User: How can a small binder cover a protein surface where greasy and aromatic side chains lie among charges and exposed backbone? The target is a PAS domain-containing protein from Rhodospirillales.

Target sequence: MVHISTIGQKLYSNYMIDSSLDWLPDGATFPVARQEGDIALCRSPVCLELVRYWQGLAARSGGRPEWGQVRLIDLYKIATFLAVKDVIDDGTDFRNRFWGTGLTDALGFEGTNKRISAYEPASMRDAVHQRYTRIARTGLPEMLRGYIASMPGHEHVPFELVHLPLWGEGEGVRQIISAYQFGFVAEADED

Starting 63-residue minibinder: NIYLEEIKKLKNYSELKELVKKYKKESPEGFSDEDKDQFLFKALVFIGKNNFSDSEASFLKDF

The two are predicted to dock like this:
Amino acid sequence: MVHISTIGQKLYSNYMIDSSLDWLPDGATFPVARQEGDIALCRSPVCLELVRYWQGLAARSGGRPEWGQVRLIDLYKIATFLAVKDVIDDGTDFRNRFWGTGLTDALGFEGTNKRISAYEPASMRDAVHQRYTRIARTGLPEMLRGYIASMPGHEHVPFELVHLPLWGEGEGVRQIISAYQFGFVAEADED
Amino acid sequence: NIYLEEIKKLKNYSELKELVKKYKKESPEGFSDEDKDQFLFKALVFIGKNNFSDSEASFLKDF
Repeated sequence: MVHISTIGQKLYSNYMIDSSLDWLPDGATFPVARQEGDIALCRSPVCLELVRYWQGLAARSGGRPEWGQVRLIDLYKIATFLAVKDVIDDGTDFRNRFWGTGLTDALGFEGTNKRISAYEPASMRDAVHQRYTRIARTGLPEMLRGYIASMPGHEHVPFELVHLPLWGEGEGVRQIISAYQFGFVAEADED
Repeated sequence: NIYLEEIKKLKNYSELKELVKKYKKESPEGFSDEDKDQFLFKALVFIGKNNFSDSEASFLKDF
């Protein structure tokens, strides 16, 4: 009785492979953000490399780097863990222009050319859509840490993720570039 | 689009260099700017996945 969700979760593989999992009691798990905040809180090497690159562009662009300033070759070391989304439909949807194979491996989802509006399950879609909409509207970078849940009683894959806005020439935010580091656990806070 | 399929089959750095050289020399008809961007991104993913050095990645700087 106490462990009903644990038994149910043993039957599922991790990384959001089965989109119907959001209907399962207690044992259904998905990527879950546990901490959100300013990019100054980033600690993982992959996310920090992207943040430092973005901050360098921001310093030369009045705090609003443009997609046209990004040279993907400069990011080759982390390209496997990058995603870039285009802001589409007047800011009401987002489509993955680039999707690193490391994301596919860790998440069990091949995101290239997929729109957030087509994500499953609906609860994840709505959370992701709200987050990307907020970034596109505010132009403020965001950092997240969380876990990719797989089954109750099994280790979850921790992650750190960053989202960084990029402006269109003479326009608002038109791309959002992101980096993931999987298997990252932030150091415990100490006074 | 054949180049996008060929990049999936790469086994090592030498094969990547030959494919990029072939792509640049042949200037494939029908490739859009988006196709070129996708090819570049996939080549960079291959480089990153295999931990190639800065010097090994530099041949793409002119892409």

Expert: It has to bury nonpolar surface without stranding polar groups away from water, and this binder approaches the task with its third and fourth helices. All structures and binding effects here are computed, and none is measured.

User: Binder Asp37, in helix 3, rests against target Phe98. What does glutamate in place of Asp37 do?

Expert: Predicted affinity rises, and this candidate becomes the running best. Glu37 keeps that contact and adds a salt bridge to target Arg97, probably because the extra methylene extends the acid's reach.

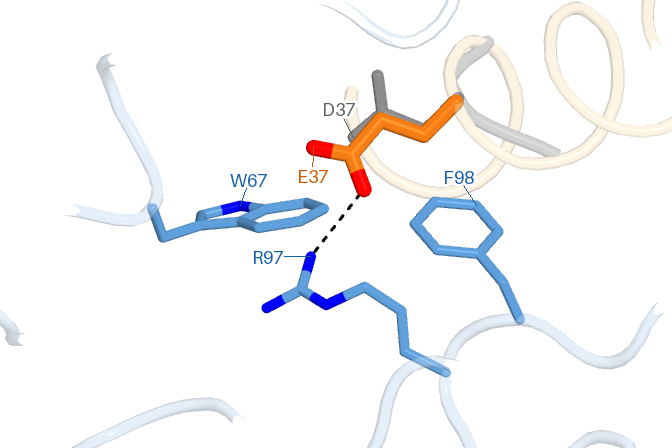
Glutamate (orange) in place of Asp37 (gray), with target Trp67, Arg97 and Phe98 in blue. Throughout, dashed lines are the polar contacts of just the one model drawn; only those that persist from model to model count as bonds in the text.

User: Binder Phe41, a turn along, lies against target Leu72, Ala79, Phe98, Trp99 and Gly100. What about methionine in place of Phe41?

Expert: The predicted loss is large. No reliable bound arrangement emerges, which suggests that a flexible chain cannot fill this patch as a broad, rigid ring does.

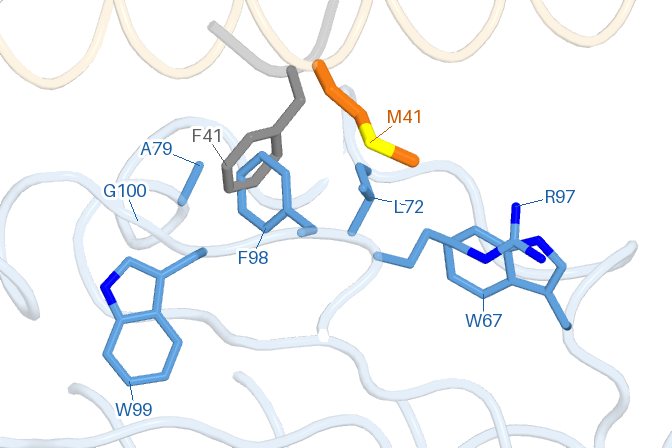
Methionine in place of Phe41, with target Leu72, Ala79, Phe98 and Trp99.

User: Binder Gln38 hydrogen-bonds to the backbone of target Arg97 and touches Phe98, while binder Leu60, in helix 4, grazes target Ile73. And glutamate in place of Gln38, with valine in place of Leu60?

Expert: Predicted affinity falls sharply, and the binder's placement becomes uncertain. Glutamate lacks the amide's hydrogen-bond donor, a plausible cause, though the two substitutions cannot be separated.

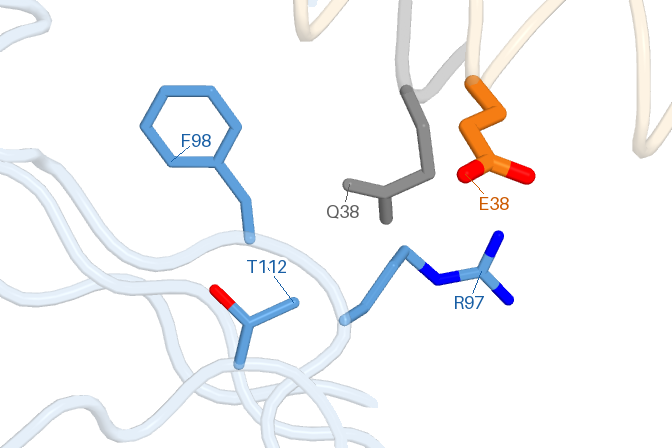
Glutamate in place of Gln38, with target Arg97, Phe98 and Thr112.

User: In binder helix 3, Ile47 contacts target Tyr76, and Lys49 skims target Thr80, Thr101 and Asp105. What about arginine in place of Ile47 and leucine in place of Lys49?

Expert: Predicted affinity is about the same, so neither is kept. Arg47 still meets target Tyr76, and Leu49 settles against target Thr80. Contacts appear near the binder's N-terminus while others disappear at the main site, perhaps cancelling out.

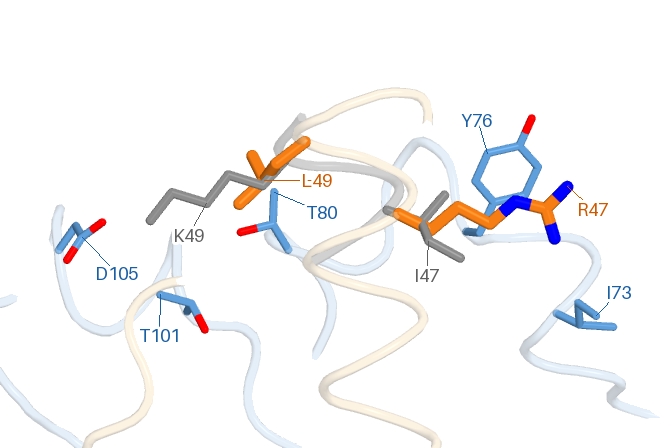
Arginine in place of Ile47 and leucine in place of Lys49, with target Tyr76 and Thr80.

User: Binder Asp54, in helix 4, touches target Tyr76 and hydrogen-bonds to it. What follows from glutamate in place of Asp54?

Expert: Predicted affinity holds steady, and Asp54 stays. Glu54 retains the packing and the backbone hydrogen bond but loses the side-chain one, which apparently contributes little.

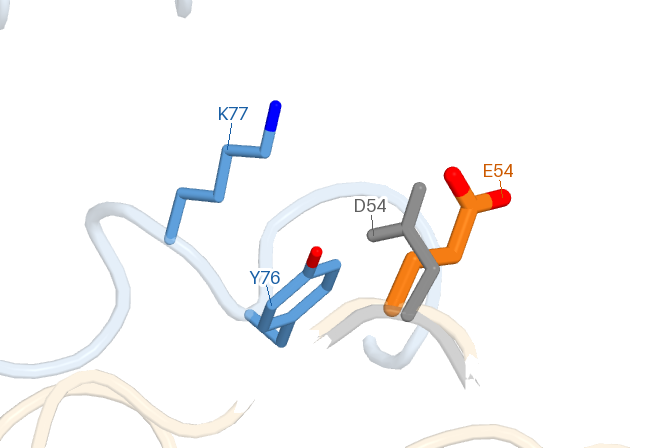
Glutamate in place of Asp54, with target Tyr76 and Lys77.

User: What about tyrosine in place of Lys49, which lightly touches target Thr80, Thr101 and Asp105?

Expert: Predicted affinity is lower. Tyr49 only brushes target Thr80, although binder Lys42 gains a hydrogen bond to target Thr112. The ring may fit this edge poorly, but the contacts give no clear explanation.

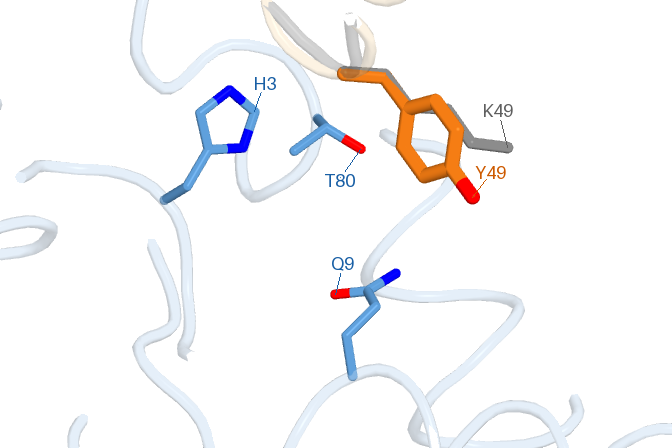
Tyrosine in place of Lys49, with the old binder laid onto the new pose and target His3, Gln9 and Thr80.

User: Binder Glu37 pairs with target Arg97, and binder Phe41 covers the patch around target Trp99. How does histidine in place of Glu37 fare with tyrosine in place of Phe41?

Expert: It brings a large predicted loss, with no dependable model of the complex. Histidine removes the negative charge, and tyrosine may push a hydroxyl into nonpolar surroundings. Either could be responsible.

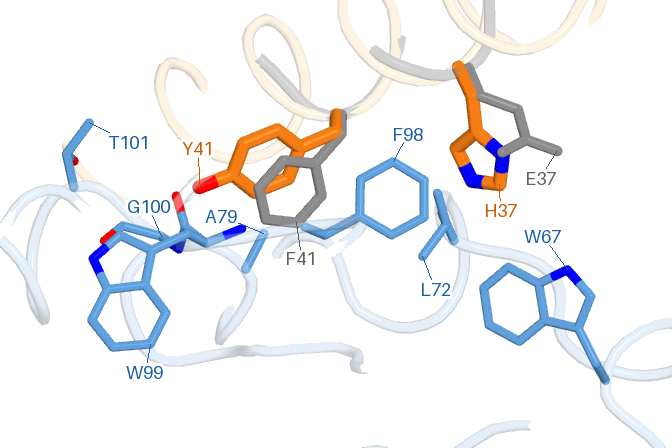
Histidine in place of Glu37 and tyrosine in place of Phe41, overlaid on the earlier pose with target Trp67, Phe98 and Trp99.

User: And valine in place of Phe41 on that patch, with isoleucine in place of Lys42, which just reaches target Thr112?

Expert: Predicted affinity is far lower, and the binder finds no convincing position. Valine is probably too short to replace the ring, and both new residues are β-branched, which can weaken a helix.

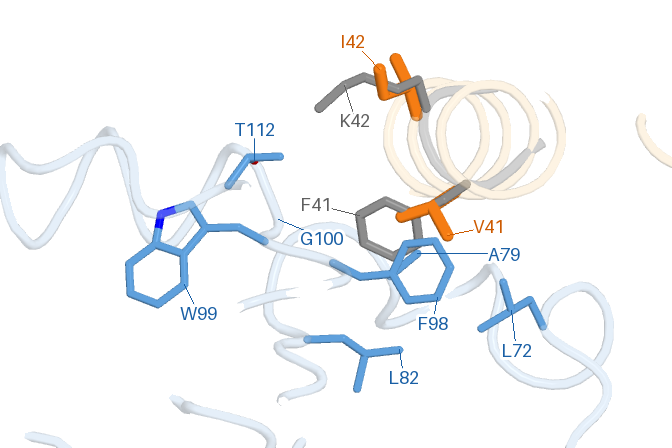
Valine in place of Phe41 and isoleucine in place of Lys42, overlaid on the earlier pose with target Phe98, Trp99 and Thr112.

User: What does arginine in place of Lys49 do, given lysine's faint contacts with target Thr80, Thr101 and Asp105?

Expert: Predicted affinity hardly moves, so lysine stays. Arg49 gains a hydrogen bond to target Thr101 and a salt bridge to target Asp105, but these may only repay the cost of displacing water and fixing a flexible chain.

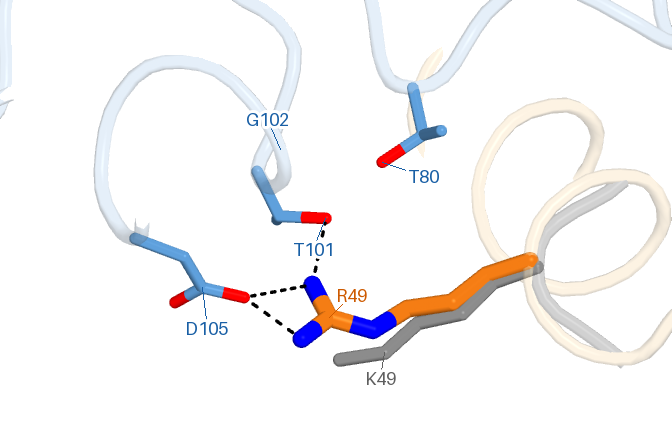
Arginine in place of Lys49, with target Thr80, Thr101 and Asp105.

User: Binder Glu37 bridges to target Arg97, and binder Asp54 bonds to target Tyr76. What about isoleucine in place of Glu37 plus tryptophan in place of Asp54?

Expert: Predicted affinity falls steeply, leaving no trustworthy contacts to inspect. Losing the salt bridge probably hurts, and tryptophan's bulk may add to the cost.

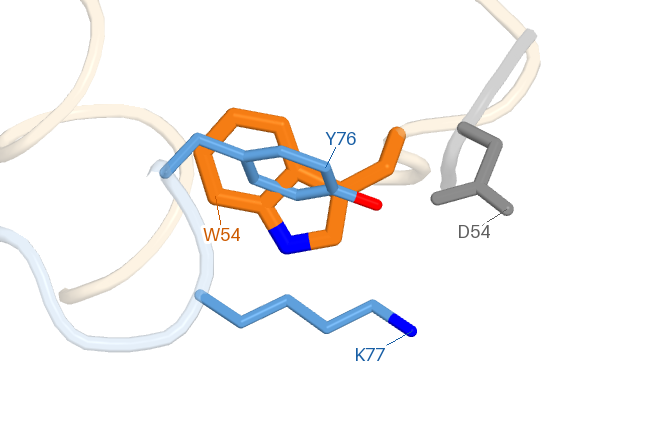
Tryptophan in place of Asp54, overlaid on the earlier pose with target Tyr76 and Lys77.

User: Binder Ile47 and Ala57 touch target Tyr76 from helices 3 and 4. What comes of alanine in place of Ile47 and valine in place of Ala57?

Expert: A large predicted gain makes this candidate the running best, with both substitutions joining Glu37. Ala47 largely withdraws from target Tyr76, while Val57 contacts both that ring and target Ile73. Binder Phe52 gains a backbone hydrogen bond to target Tyr76 and binder Lys49 settles on target Thr80, though binder Phe41 loses target Leu72. Shifting bulk between the helices may seat the binder better, but neither substitution can take the credit alone.

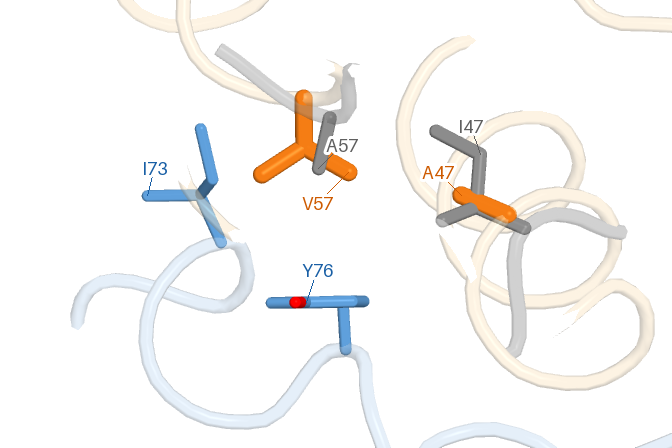
Alanine in place of Ile47 and valine in place of Ala57, with target Ile73 and Tyr76.

User: On this running best, what about tyrosine in place of Asp54, which still hydrogen-bonds to target Tyr76?

Expert: Predicted affinity is essentially unchanged, and Asp54 remains. Tyr54 keeps the backbone bond and reaches target Ile73, while binder Lys61 loses its contact there, possibly an even trade.

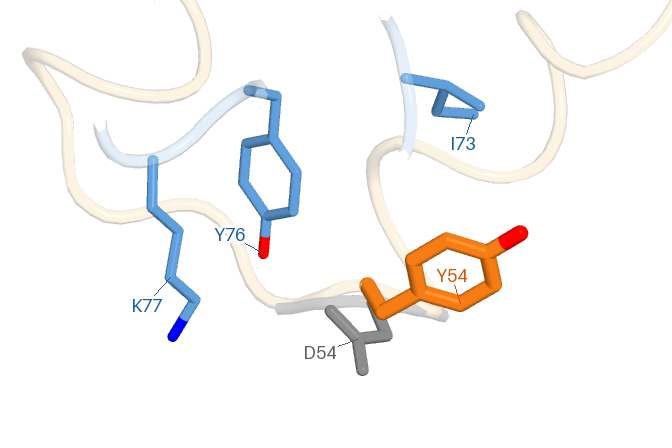
Tyrosine in place of Asp54, with target Ile73, Tyr76 and Lys77.

User: Binder Glu37 and Gln38 engage the side chain and backbone of target Arg97, respectively. What about arginine in place of Glu37 with glutamate in place of Gln38?

Expert: Predicted affinity is much lower. Arg37 still touches target Phe98 but brings a positive charge beside target Arg97. Glu38 loses the backbone bond and only grazes target Phe98, Thr112 and Asn113. Repulsion and the missing bond may both contribute.

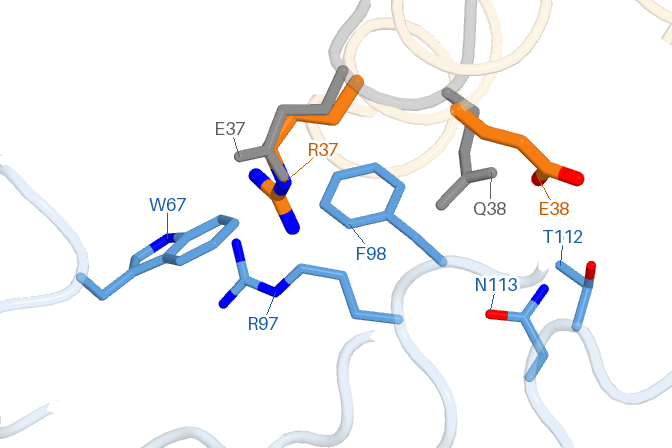
Arginine in place of Glu37 and glutamate in place of Gln38, with target Arg97, Phe98, Thr112 and Asn113.

User: Binder Ile7, in helix 1, has no consistent target contact. And valine in place of Ile7?

Expert: There is no appreciable predicted gain or loss, and it is not carried forward. Val7 also lacks a steady contact, so the missing carbon probably matters little.

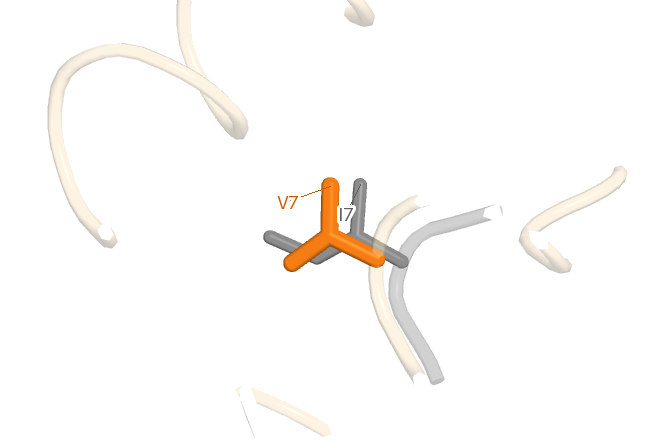
Valine in place of Ile7, with no target residue near enough to draw.

User: Binder Phe52, in a loop, makes a backbone hydrogen bond with target Tyr76. What about leucine in place of Phe52?

Expert: Predicted affinity stays level, and Phe52 is retained. Leu52 makes the same bond, which seems not to need an aromatic side chain.

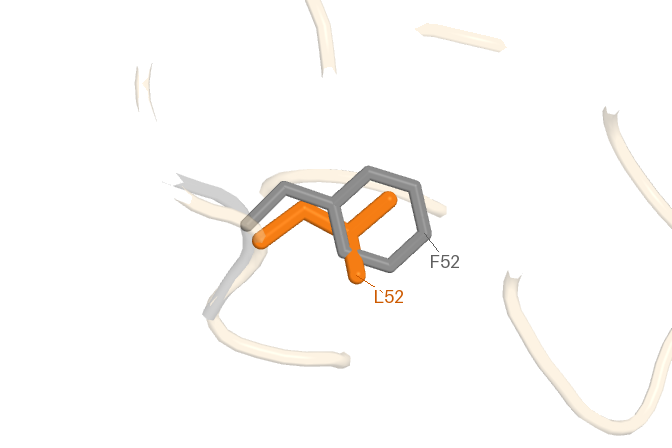
Leucine in place of Phe52, with no target residue close enough to show.

User: Binder Val45 nestles against target Ala79, Thr80 and Thr101. How does phenylalanine in place of Val45 fare with aspartate in place of Glu37, the partner of target Arg97?

Expert: The predicted loss is large, and no binding geometry is well supported. Aspartate undoes the earlier gain, but the starting design docks with it, so crowding by Phe45 is a likely further cause.

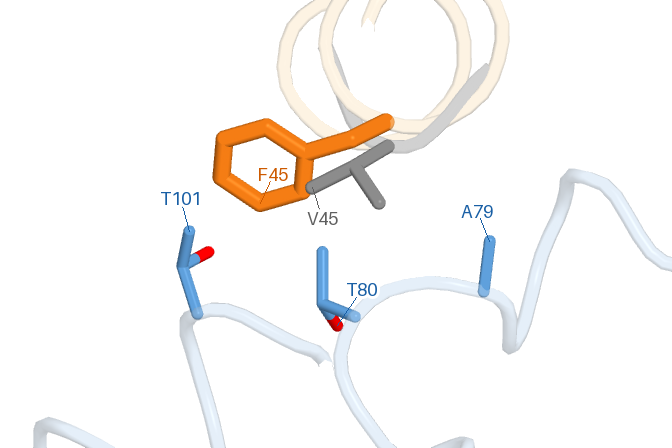
Phenylalanine in place of Val45, with target Ala79, Thr80 and Thr101.

User: What about alanine in place of Lys49, which now rests on target Thr80?

Expert: Predicted affinity is much the same, so the running best stands. Ala49 scarcely reaches that threonine, while binder Glu34 gains a salt bridge to target Arg95 and binder Ser53 a backbone hydrogen bond to target Tyr76. The long side chain appears dispensable.

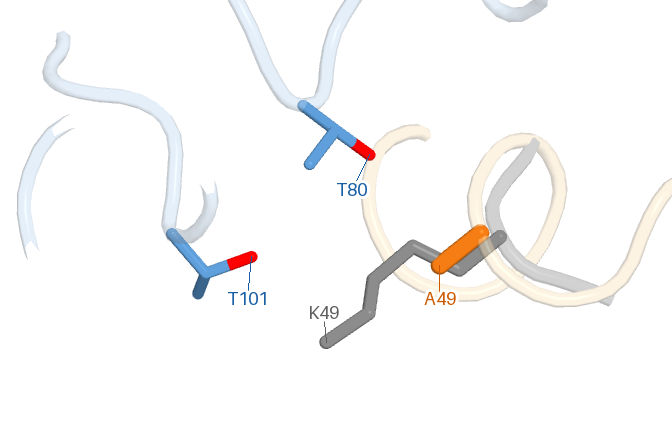
Alanine in place of Lys49, with target Thr80 and Thr101.

User: Binder Gly48, in helix 3, brushes target Tyr76 and Lys77. What does leucine in place of Gly48 do?

Expert: Predicted affinity falls a long way. Leu48 contacts target Lys77 and Thr80, and new polar contacts form with target Trp67, Lys77 and Arg95. However, binder Phe52 and Asp54 lose their backbone bonds to target Tyr76, and binder Phe41 leaves target Ala79. Leucine probably acts as a wedge where glycine allows a close approach.

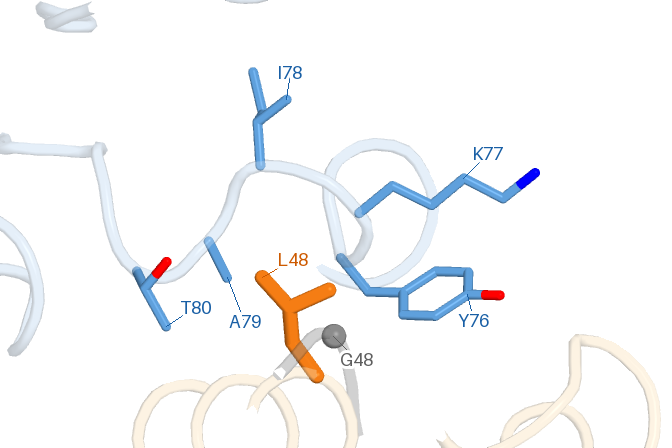
Leucine in place of Gly48, with target Tyr76, Lys77, Ala79 and Thr80.

User: Which candidate is best overall, and what does this target want from a binder?

Expert: The best carries glutamate in place of Asp37, alanine in place of Ile47 and valine in place of Ala57. Its predicted affinity is far higher than the starting design's, and its interface is modelled with confidence.

Final sequence: NIYLEEIKKLKNYSELKELVKKYKKESPEGFSDEDKEQFLFKALVFAGKNNFSDSEVSFLKDF

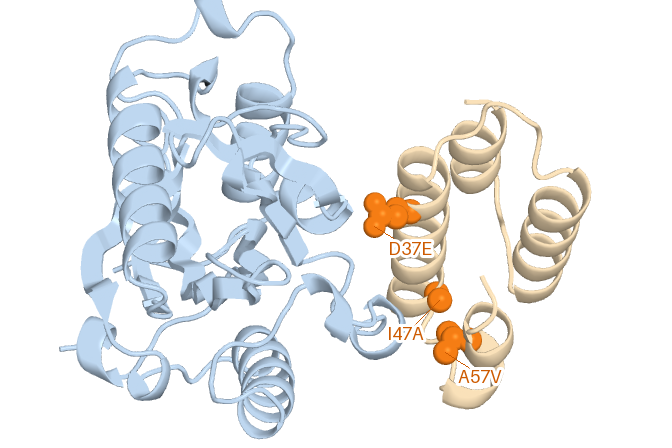
The final complex, with the target pale blue, the binder pale orange and the side chains that differ from the start as orange spheres.

The predictions favor a closely fitted nonpolar core. Binder Phe41 covers target Ala79 and Phe98 through Gly100, with compact Val45 beside it. Binder Leu44, never varied, lies against target Leu72, Ile73 and Tyr76. Around that tyrosine, the favored binder combination is small Ala47 with Val57, glycine at 48, and backbone hydrogen bonds from positions 52 and 54. Facing target Arg97, the predictions favor a long acid at binder position 37 and probably an amide at 38.

They argue against methionine at binder position 41, leucine at 48 and tyrosine at 49. Paired substitutions also cast doubt on other replacements for Phe41, a large ring at 45, a positive charge at 37 and an acid at 38. Binder positions 7, 49, 52 and 54 tolerate some variety, but extra contacts at 49 and 54 bring no predicted gain.